# Side-chain replacements in an antibody Fv against a DUF1737 domain-containing protein

Target, a DUF1737 domain-containing protein: MKLYRYLTGPDDSAFCARVTKALNHGWELYEAPTMTFNGTHVIVGQAICKTIDENYDPEMDILDVLKNNA

Starting Fv, numbered sequentially along each chain: VH: EVQLVESGGGLVKPGGSLRLSCAASGFTLSRRDMHWVRQTPEKRLEWVATILSYRGRTYFPDSVKGRFTISRDNAKNSLYLQMNSLRAEDTAVYYCARLVVNIYADYHDENHVWGQGTTVTVSS VL: DIVMTQTPLSLSVTPGQPASISCKSSQRVIDDDNVNYLNWYLQKPGQSPQLLIYYGTNRFSGVPDRFSGSGSGTDFTLKISRVEAEDVGVYYCMQRLEYPYTFGGGTKVEIK

Folding the sequences together gives this model.
């Protein structure tokens, strides 16, 4: 099954570190990064995808699946 | 209606073994992560075992690792805790539980349930 | 292991008054997606634990709106806006970010 995460955070080096960690844990970048202004701060985003060897089940708790495959 | 019913508790001497059972109804047990949690006489709650729906992977704290095993029987929709080499500190009420609220699945599933518990007493 | 510290150990509350319970973790229980893996439970006398709050702030189905969870990371609070007789019992926090899953020591709430 395919996993999806949309990482978001402040426009800073800590966000880059989170993306770098994900890339080294089997995640791949999906599409271009995003940027928006929420009225107070700049918020950046990067979608990432990973394939795991499990069949999708509509009864799964997706947050637990993501946690266990971080 | 989701239910969990534990059984198999009792009095056992140190070094003995017990097998606890947990019968599930209202859901398919093998499609859920399942847990055992115990409550000591001092009312402390301790997690003691997990079996994941994903590949049936199992996890244990160091306090029971190597002595306890967790398993399921899909035909009986039942969860088991095999407890070996029991010690006085294993005396507790044992609960089986679903610890997850699943609000992000394809359909909304907010079933979070603990069984009634089964008492294990390890005493000379 | 992540140690969960609850304060106070006990509360004696006049009916209709607010109560507040603190849960502090020795490590962050929030993941890189800003999800807090913290639950609150109530164990009423003679019953098994029942879920009140999940993911730090979400009220479980059927839980009265006088219960609210707040906090993030390492510091979490359960508030009861007006304590009722049925709220008597022991309250526990639990983290499930990482194994071993760990519980707080409990907070006993009594009616004065």
């Amino acid at each position: 099954m395919k996993l999806y995460r949309y990482l978001t955070g402040p426009d800073d080096s800590a966000f880059c570190a989170r993306v770098t960690k994900a890339l080294n844990h089997g995640w791949e970048l999906y599409e271009a990064p995003t940027m928006t202004f929420n009225g107070t701060h700049v918020i950046v985003g990067q979608a990432i995808c990973k394939t795991i060897d499990e069949n999708y089940d509509p009864e799964m708790d997706i947050l637990d699946v993501l946690k266990n495959n971080a | 209606e989701v239910q969990l019913v534990e059984s198999g508790g009792g009095l056992v001497k140190p070094g003995g073994s017990l097998r606890l059972s947990c019968a599930a109804s209202g859901f398919t047990l093998s499609r859920r992560d399942m847990h055992w949690v115990r409550q000591t006489p001092e009312k402390r709650l301790e997690w003691v075992a997990t079996i994941l729906s994903y590949r049936g992977r199992t996890y244990f704290p160091d306090s029971v690792k190597g002595r306890f095993t967790i398993s399921r029987d899909n035909a009986k929709n039942s969860l088991y805790l095999q407890m070996n080499s029991l010690r006085a500190e294993d005396t507790a009420v044992y609960y089986c539980a679903r610890l997850v609220v699943n609000i992000y699945a394809d359909y909304h599933d907010e079933n979070h349930v603990w069984g009634q518990g089964t008492t294990v007493t390890v005493s000379s | 292991d992540i140690v969960m510290t609850q304060t106070p150990l006990s509360l004696s509350v006049t009916p209709g008054q607010p109560a507040s319970i603190s849960c502090k973790s020795s490590q962050r229980v929030i993941d890189d997606d800003n999800v807090n893996y913290l639950n609150w439970y109530l164990q009423k006398p003679g019953q098994s634990p029942q879920l009140l709050i999940y993911y730090g702030t979400n009220r479980f189905s059927g839980v009265p709106d006088r219960f609210s969870g707040s906090g993030s990371g390492t510091d979490f609070t359960l508030k009861i806006s007006r304590v009722e007789a049925e709220d008597v019992g022991v309250y526990y926090c639990m983290q499930r970010l990482e194994y071993p899953y760990t519980f707080g020591g409990g907070t006993k709430v009594e009616i004065k």

All structures and binding outcomes here were computed, and none was measured.

1. Following heavy-chain Asn102His, the Fv was predicted to bind more weakly than the starting baseline. In CDR-H3, Asn102 had hydrogen-bonded to the backbone of target Glu59 and Met60 and rested against target Asp61. The histidine design could not be placed reliably, but a ring may fit poorly where a small amide reached the backbone.

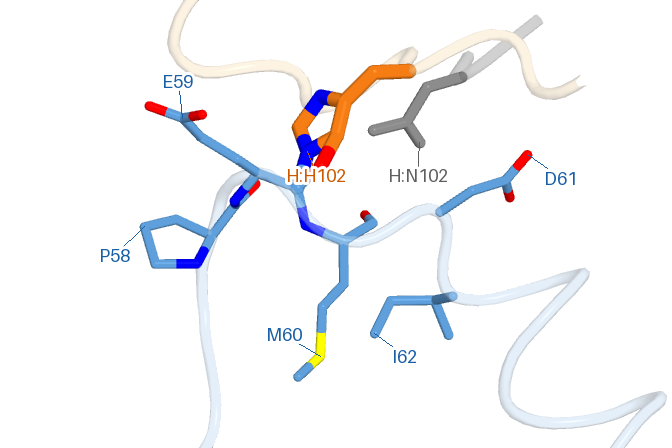
Heavy-chain Asn102His near target Pro58 to Ile62, with the old side chain gray, the new one orange and target residues blue. Dashes in these pictures mark polar contacts in a single prediction; the text counts only contacts that most of the models share.

2. With light-chain Tyr37Ser, the Fv was expected to bind less avidly. The CDR-L1 tyrosine had lain against target Lys67. No dependable pose emerged for serine, which probably offered too little surface to the lysine's long hydrocarbon stem.

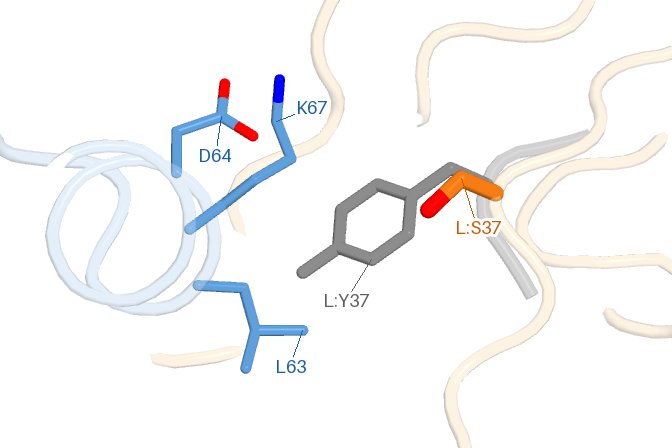
Light-chain Tyr37Ser, laid onto the earlier pose, with target Leu63, Asp64 and Lys67.

3. Heavy-chain Asp106Val had essentially no effect on predicted binding and was not kept. In CDR-H3, valine gave up the aspartate's hydrogen bond to target Tyr56 but preserved contact with target Pro58, suggesting that the bond was dispensable.

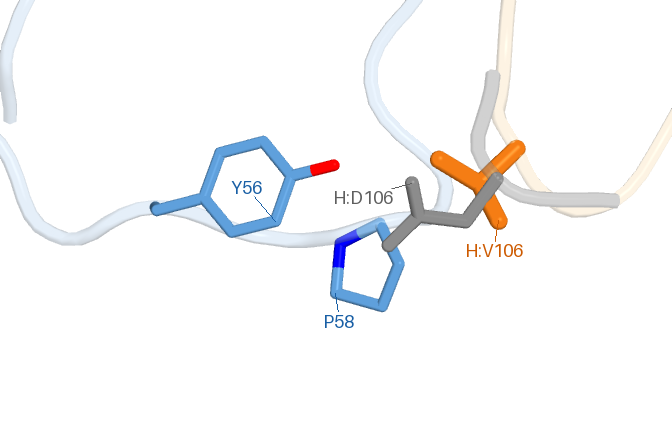
Heavy-chain Asp106Val with target Tyr56 and Pro58.

4. Checked in silico, light-chain Asp32Tyr with light-chain Tyr37Leu looked like a downgrade. In CDR-L1, Asp32 had formed a salt bridge with target Lys21 and a backbone hydrogen bond with target Arg18, while Tyr37 had met target Lys67. The new pose was uncertain, and losing either the charge or the ring could have been responsible.

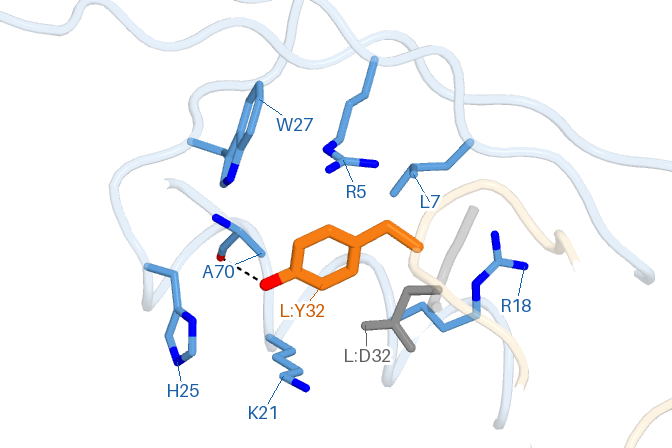
Light-chain Asp32Tyr amid target residues including Arg5, Arg18 and Lys21.

5. Following heavy-chain Arg31Gly, modelled binding was about as strong as before, and the baseline stayed. Salt bridges from this CDR-H1 position to target Asp57 and Glu59 gave way to glancing contact, and heavy-chain Arg32 lost its hydrogen bond to the target Glu59 backbone. A new salt bridge between heavy-chain Arg98 and target Asp61 may have compensated.

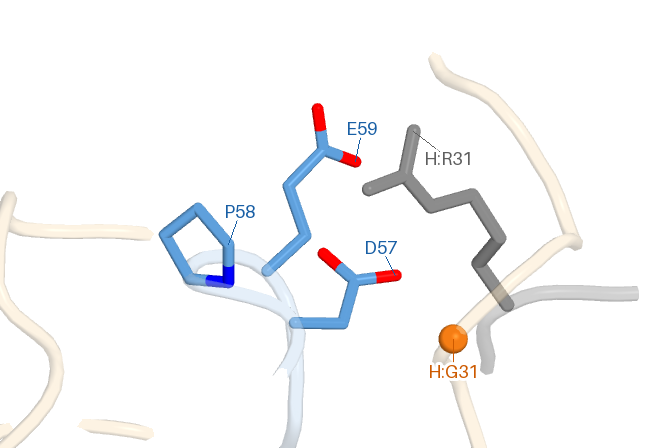
Heavy-chain Arg31Gly with target Asp57, Pro58 and Glu59.

6. With light-chain Arg96His, the Fv was predicted to hold the target less tightly. In CDR-L3, Arg96 had made a salt bridge with target Asp64 and, despite their like charges, a backbone hydrogen bond with target Lys67. No reliable pose resulted, but histidine, shorter and mostly uncharged, would presumably pair less well with the aspartate.

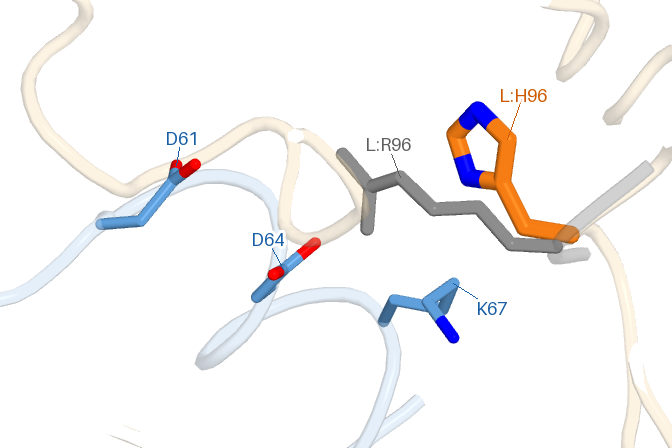
Light-chain Arg96His, laid onto the earlier pose, with target Asp61, Asp64 and Lys67.

7. Heavy-chain Arg32Asn with heavy-chain Val100His was computed to be unfavorable. Arg32 in CDR-H1 had gripped target Glu59 by both charge and backbone, and Val100 in CDR-H3 had sat against target Asp61 and Asp64. With the binding geometry unresolved, lost charge and added bulk both remained plausible causes.

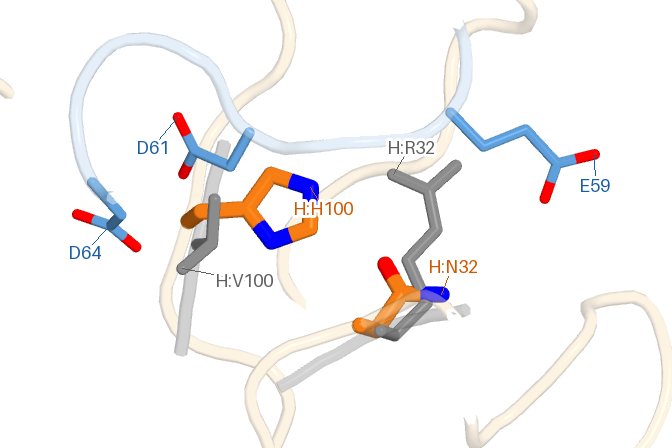
Heavy-chain Val100His and Arg32Asn with target Glu59, Asp61 and Asp64.

8. Checked in silico, heavy-chain Arg55Lys with light-chain Tyr37Trp looked like a large upgrade, and this design became the baseline. Where tyrosine had met only target Lys67, tryptophan spread across the target's helical Leu63, Asp64 and Lys67. In CDR-H2, Lys55 only grazed target Asp53, which arginine had held through a salt bridge and a hydrogen bond to its backbone. The broader ring offered a plausible explanation, although neither replacement was tested alone.

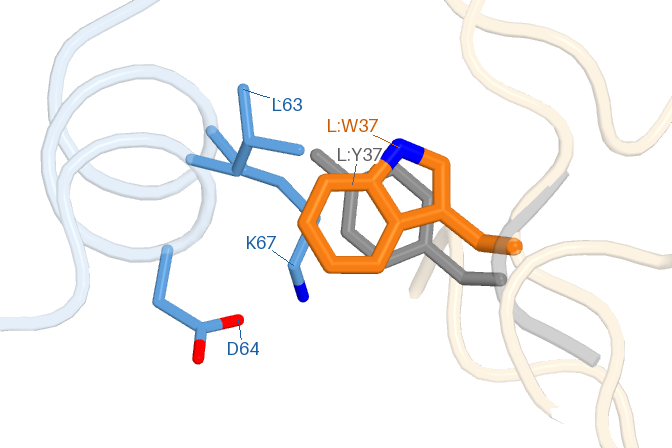
Light-chain Tyr37Trp with target Leu63, Asp64 and Lys67.

9. Following heavy-chain Asp106Trp and light-chain Leu97Gly, predicted binding was weaker than the new baseline's. Asp106 had hydrogen-bonded to target Tyr56 and the backbone of target Pro58, whereas tryptophan found no lasting contact. Position 97 in CDR-L3 only brushed target Lys67 with either residue. Contacts gained elsewhere, including a salt bridge from heavy-chain Arg32 to target Asp61, apparently did not make up the difference.

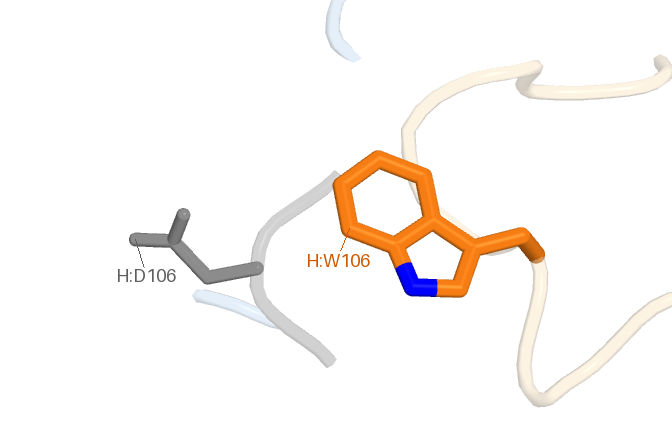
Heavy-chain Asp106Trp, with the old binder laid onto the new pose and no target residue close enough to draw.

10. With heavy-chain Leu52Thr, the Fv was expected to bind less avidly. The CDR-H2 leucine had only skimmed target Asn68, and the shorter threonine made no consistent contact. So small a change in contacts did not readily explain the result.

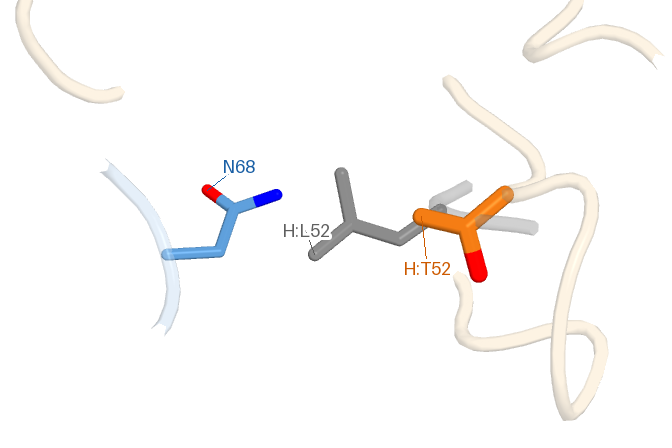
Heavy-chain Leu52Thr with target Asn68.

11. Heavy-chain Tyr54Val with heavy-chain Asn102Tyr was unfavorable for modelled binding. Val54 in CDR-H2 still touched target Glu54. Tyr102 leaned on target Met60 and Asp61 but lacked asparagine's hydrogen bond to the target Glu59 backbone. Heavy-chain Val100 and Asp106 also lost contacts, although heavy-chain Lys55 engaged target Asp53. Taken with design 1, this suggested that position 102 tolerated rings poorly, though Val54 may have shared the blame.

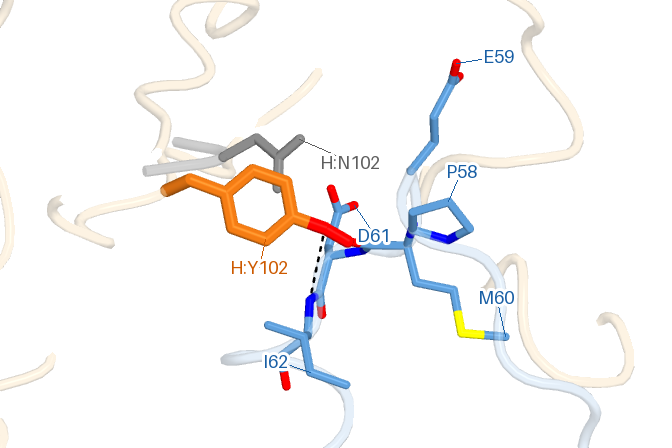
Heavy-chain Asn102Tyr near target Pro58 to Ile62, with the old binder laid onto the new pose.

12. Checked in silico, light-chain Asp33Gln looked like a step down. The CDR-L1 aspartate had formed a salt bridge with target Arg5, whereas neutral glutamine made only faint contact with target Arg5 and Tyr6. Neighboring light-chain Asp32 also lost its bridge to target Lys21, so removing one charge seemed to loosen two ion pairs.

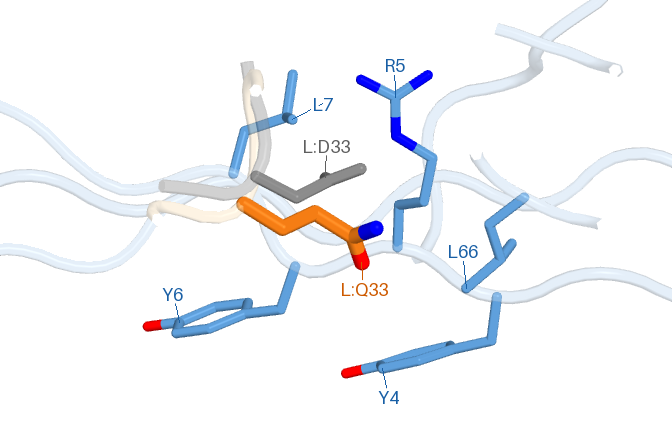
Light-chain Asp33Gln with target residues including Arg5, Tyr6 and Leu7.

13. Following heavy-chain Val100Ser, the Fv was predicted to bind more strongly, and the replacement joined the baseline. Valine had pressed a nonpolar group against target Asp61 and Asp64. Serine stayed against target Asp61 and hydrogen-bonded to it, probably a better match for an acidic patch. Elsewhere, heavy-chain Ile103 met target Leu63, while heavy-chain Asp106 let go of target Tyr56 and Pro58.

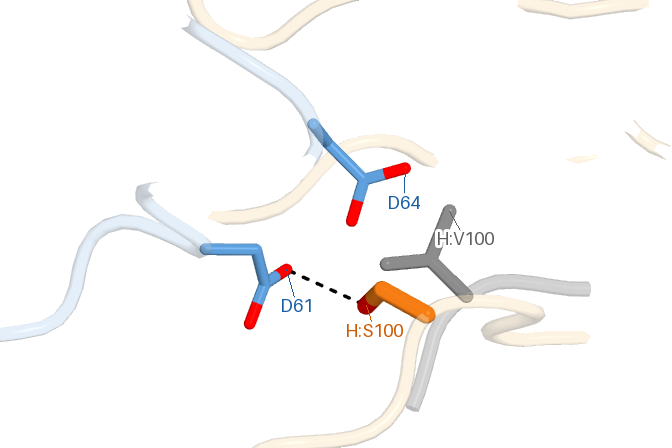
Heavy-chain Val100Ser with target Asp61 and Asp64.

14. With heavy-chain Asp33Leu and light-chain Trp37Asp, the Fv was expected to bind far less avidly. No trustworthy pose was obtained. Leucine removed a CDR-H1 negative charge that had lain near target Asp64, but the light-chain replacement put another where tryptophan had covered target Leu63, Asp64 and Lys67. Lost packing and fresh repulsion may have outweighed any relief, although the two effects were not separated.

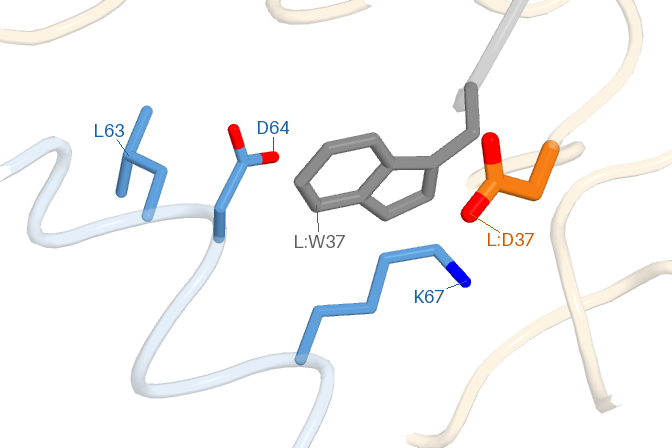
Light-chain Trp37Asp with target Leu63, Asp64 and Lys67.

15. Light-chain Arg96Lys had no appreciable effect on computed binding, so arginine stayed. Lysine preserved the salt bridge to target Asp64 and the backbone hydrogen bond with target Lys67, while some heavy-chain contacts shifted. Set beside the histidine of design 6, this suggested that a long, positive side chain was what mattered.

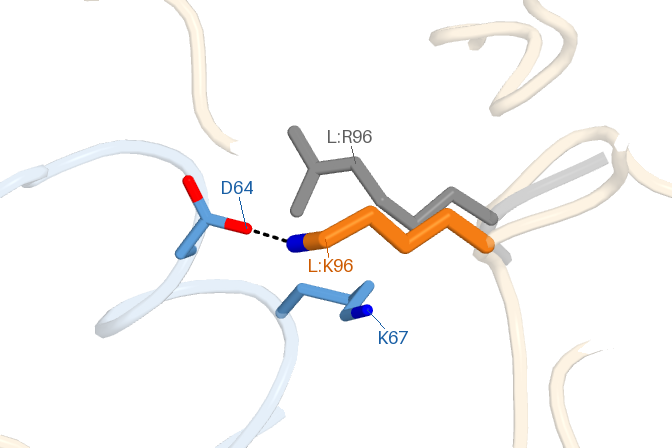
Light-chain Arg96Lys with target Asp64 and Lys67.

16. Checked in silico, heavy-chain Asp106Glu with heavy-chain Asp109Arg looked like an upgrade, and both CDR-H3 replacements were kept. Asp106 had made no stable contact in the baseline, whereas the longer glutamate hydrogen-bonded to target Tyr56 and met target Pro58 through packing and a backbone hydrogen bond. Arg109 had no steady partner, but replacing an aspartate that had grazed target Glu59 may have eased repulsion. Heavy-chain Asp33 and Leu52 also engaged target Asn68, and heavy-chain Ser100 bonded to target Asp64, while a few other contacts lapsed. Neither replacement could be credited alone.

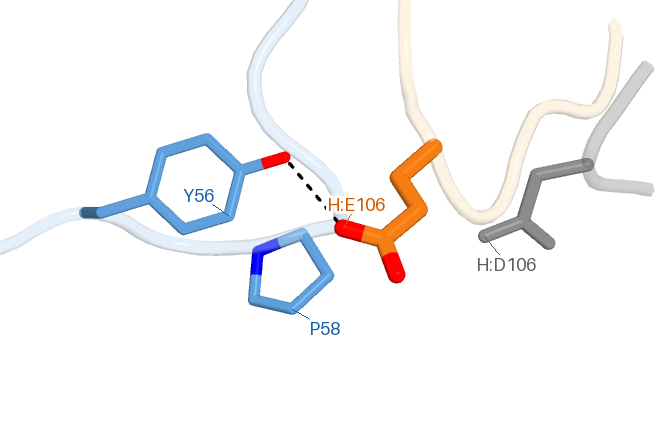
Heavy-chain Asp106Glu near target Tyr56 and Pro58, with the old binder laid onto the new pose.

Design 16 was the best overall and was predicted to bind far better than the start, with moderate confidence in its modelled interface. It carried heavy-chain Arg55Lys, Val100Ser, Asp106Glu and Asp109Arg, together with light-chain Tyr37Trp.

Final Fv: VH: EVQLVESGGGLVKPGGSLRLSCAASGFTLSRRDMHWVRQTPEKRLEWVATILSYKGRTYFPDSVKGRFTISRDNAKNSLYLQMNSLRAEDTAVYYCARLSVNIYAEYHRENHVWGQGTTVTVSS VL: DIVMTQTPLSLSVTPGQPASISCKSSQRVIDDDNVNWLNWYLQKPGQSPQLLIYYGTNRFSGVPDRFSGSGSGTDFTLKISRVEAEDVGVYYCMQRLEYPYTFGGGTKVEIK

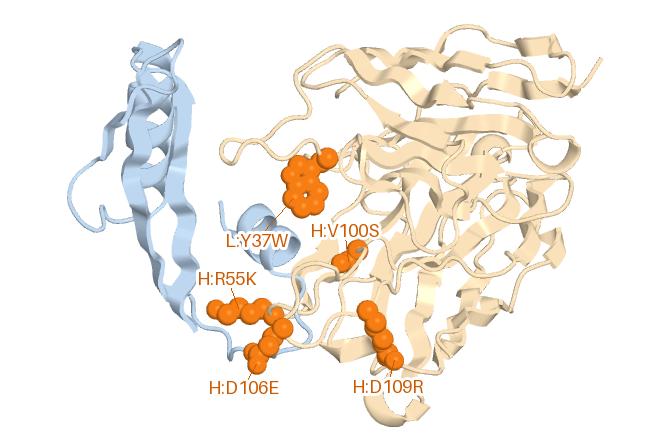
The final complex, with the target pale blue, the binder pale orange and side chains that differ from the start as orange spheres.

On the light chain, the predictions favored a broad aromatic side chain at position 37 over target Leu63, Asp64 and Lys67, and arginine or lysine at 96 to pair with target Asp64. They also favored aspartates at 32 and 33, facing target Lys21 and Arg5.

On the heavy chain, they favored small hydrogen-bond donors, with Ser100 serving target Asp61 and Asp64 and Asn102 reaching the target backbone, and they preferred leucine to threonine at 52. Support for Arg32, Lys55, Glu106 and Arg109 came only from paired replacements, and Arg31 appeared dispensable.

The predictions argued against small or acidic residues at light-chain 37, histidine at light-chain 96, neutralizing the CDR-L1 aspartates that face the target, and rings at heavy-chain 102 or, less certainly, at heavy-chain 100 and 106.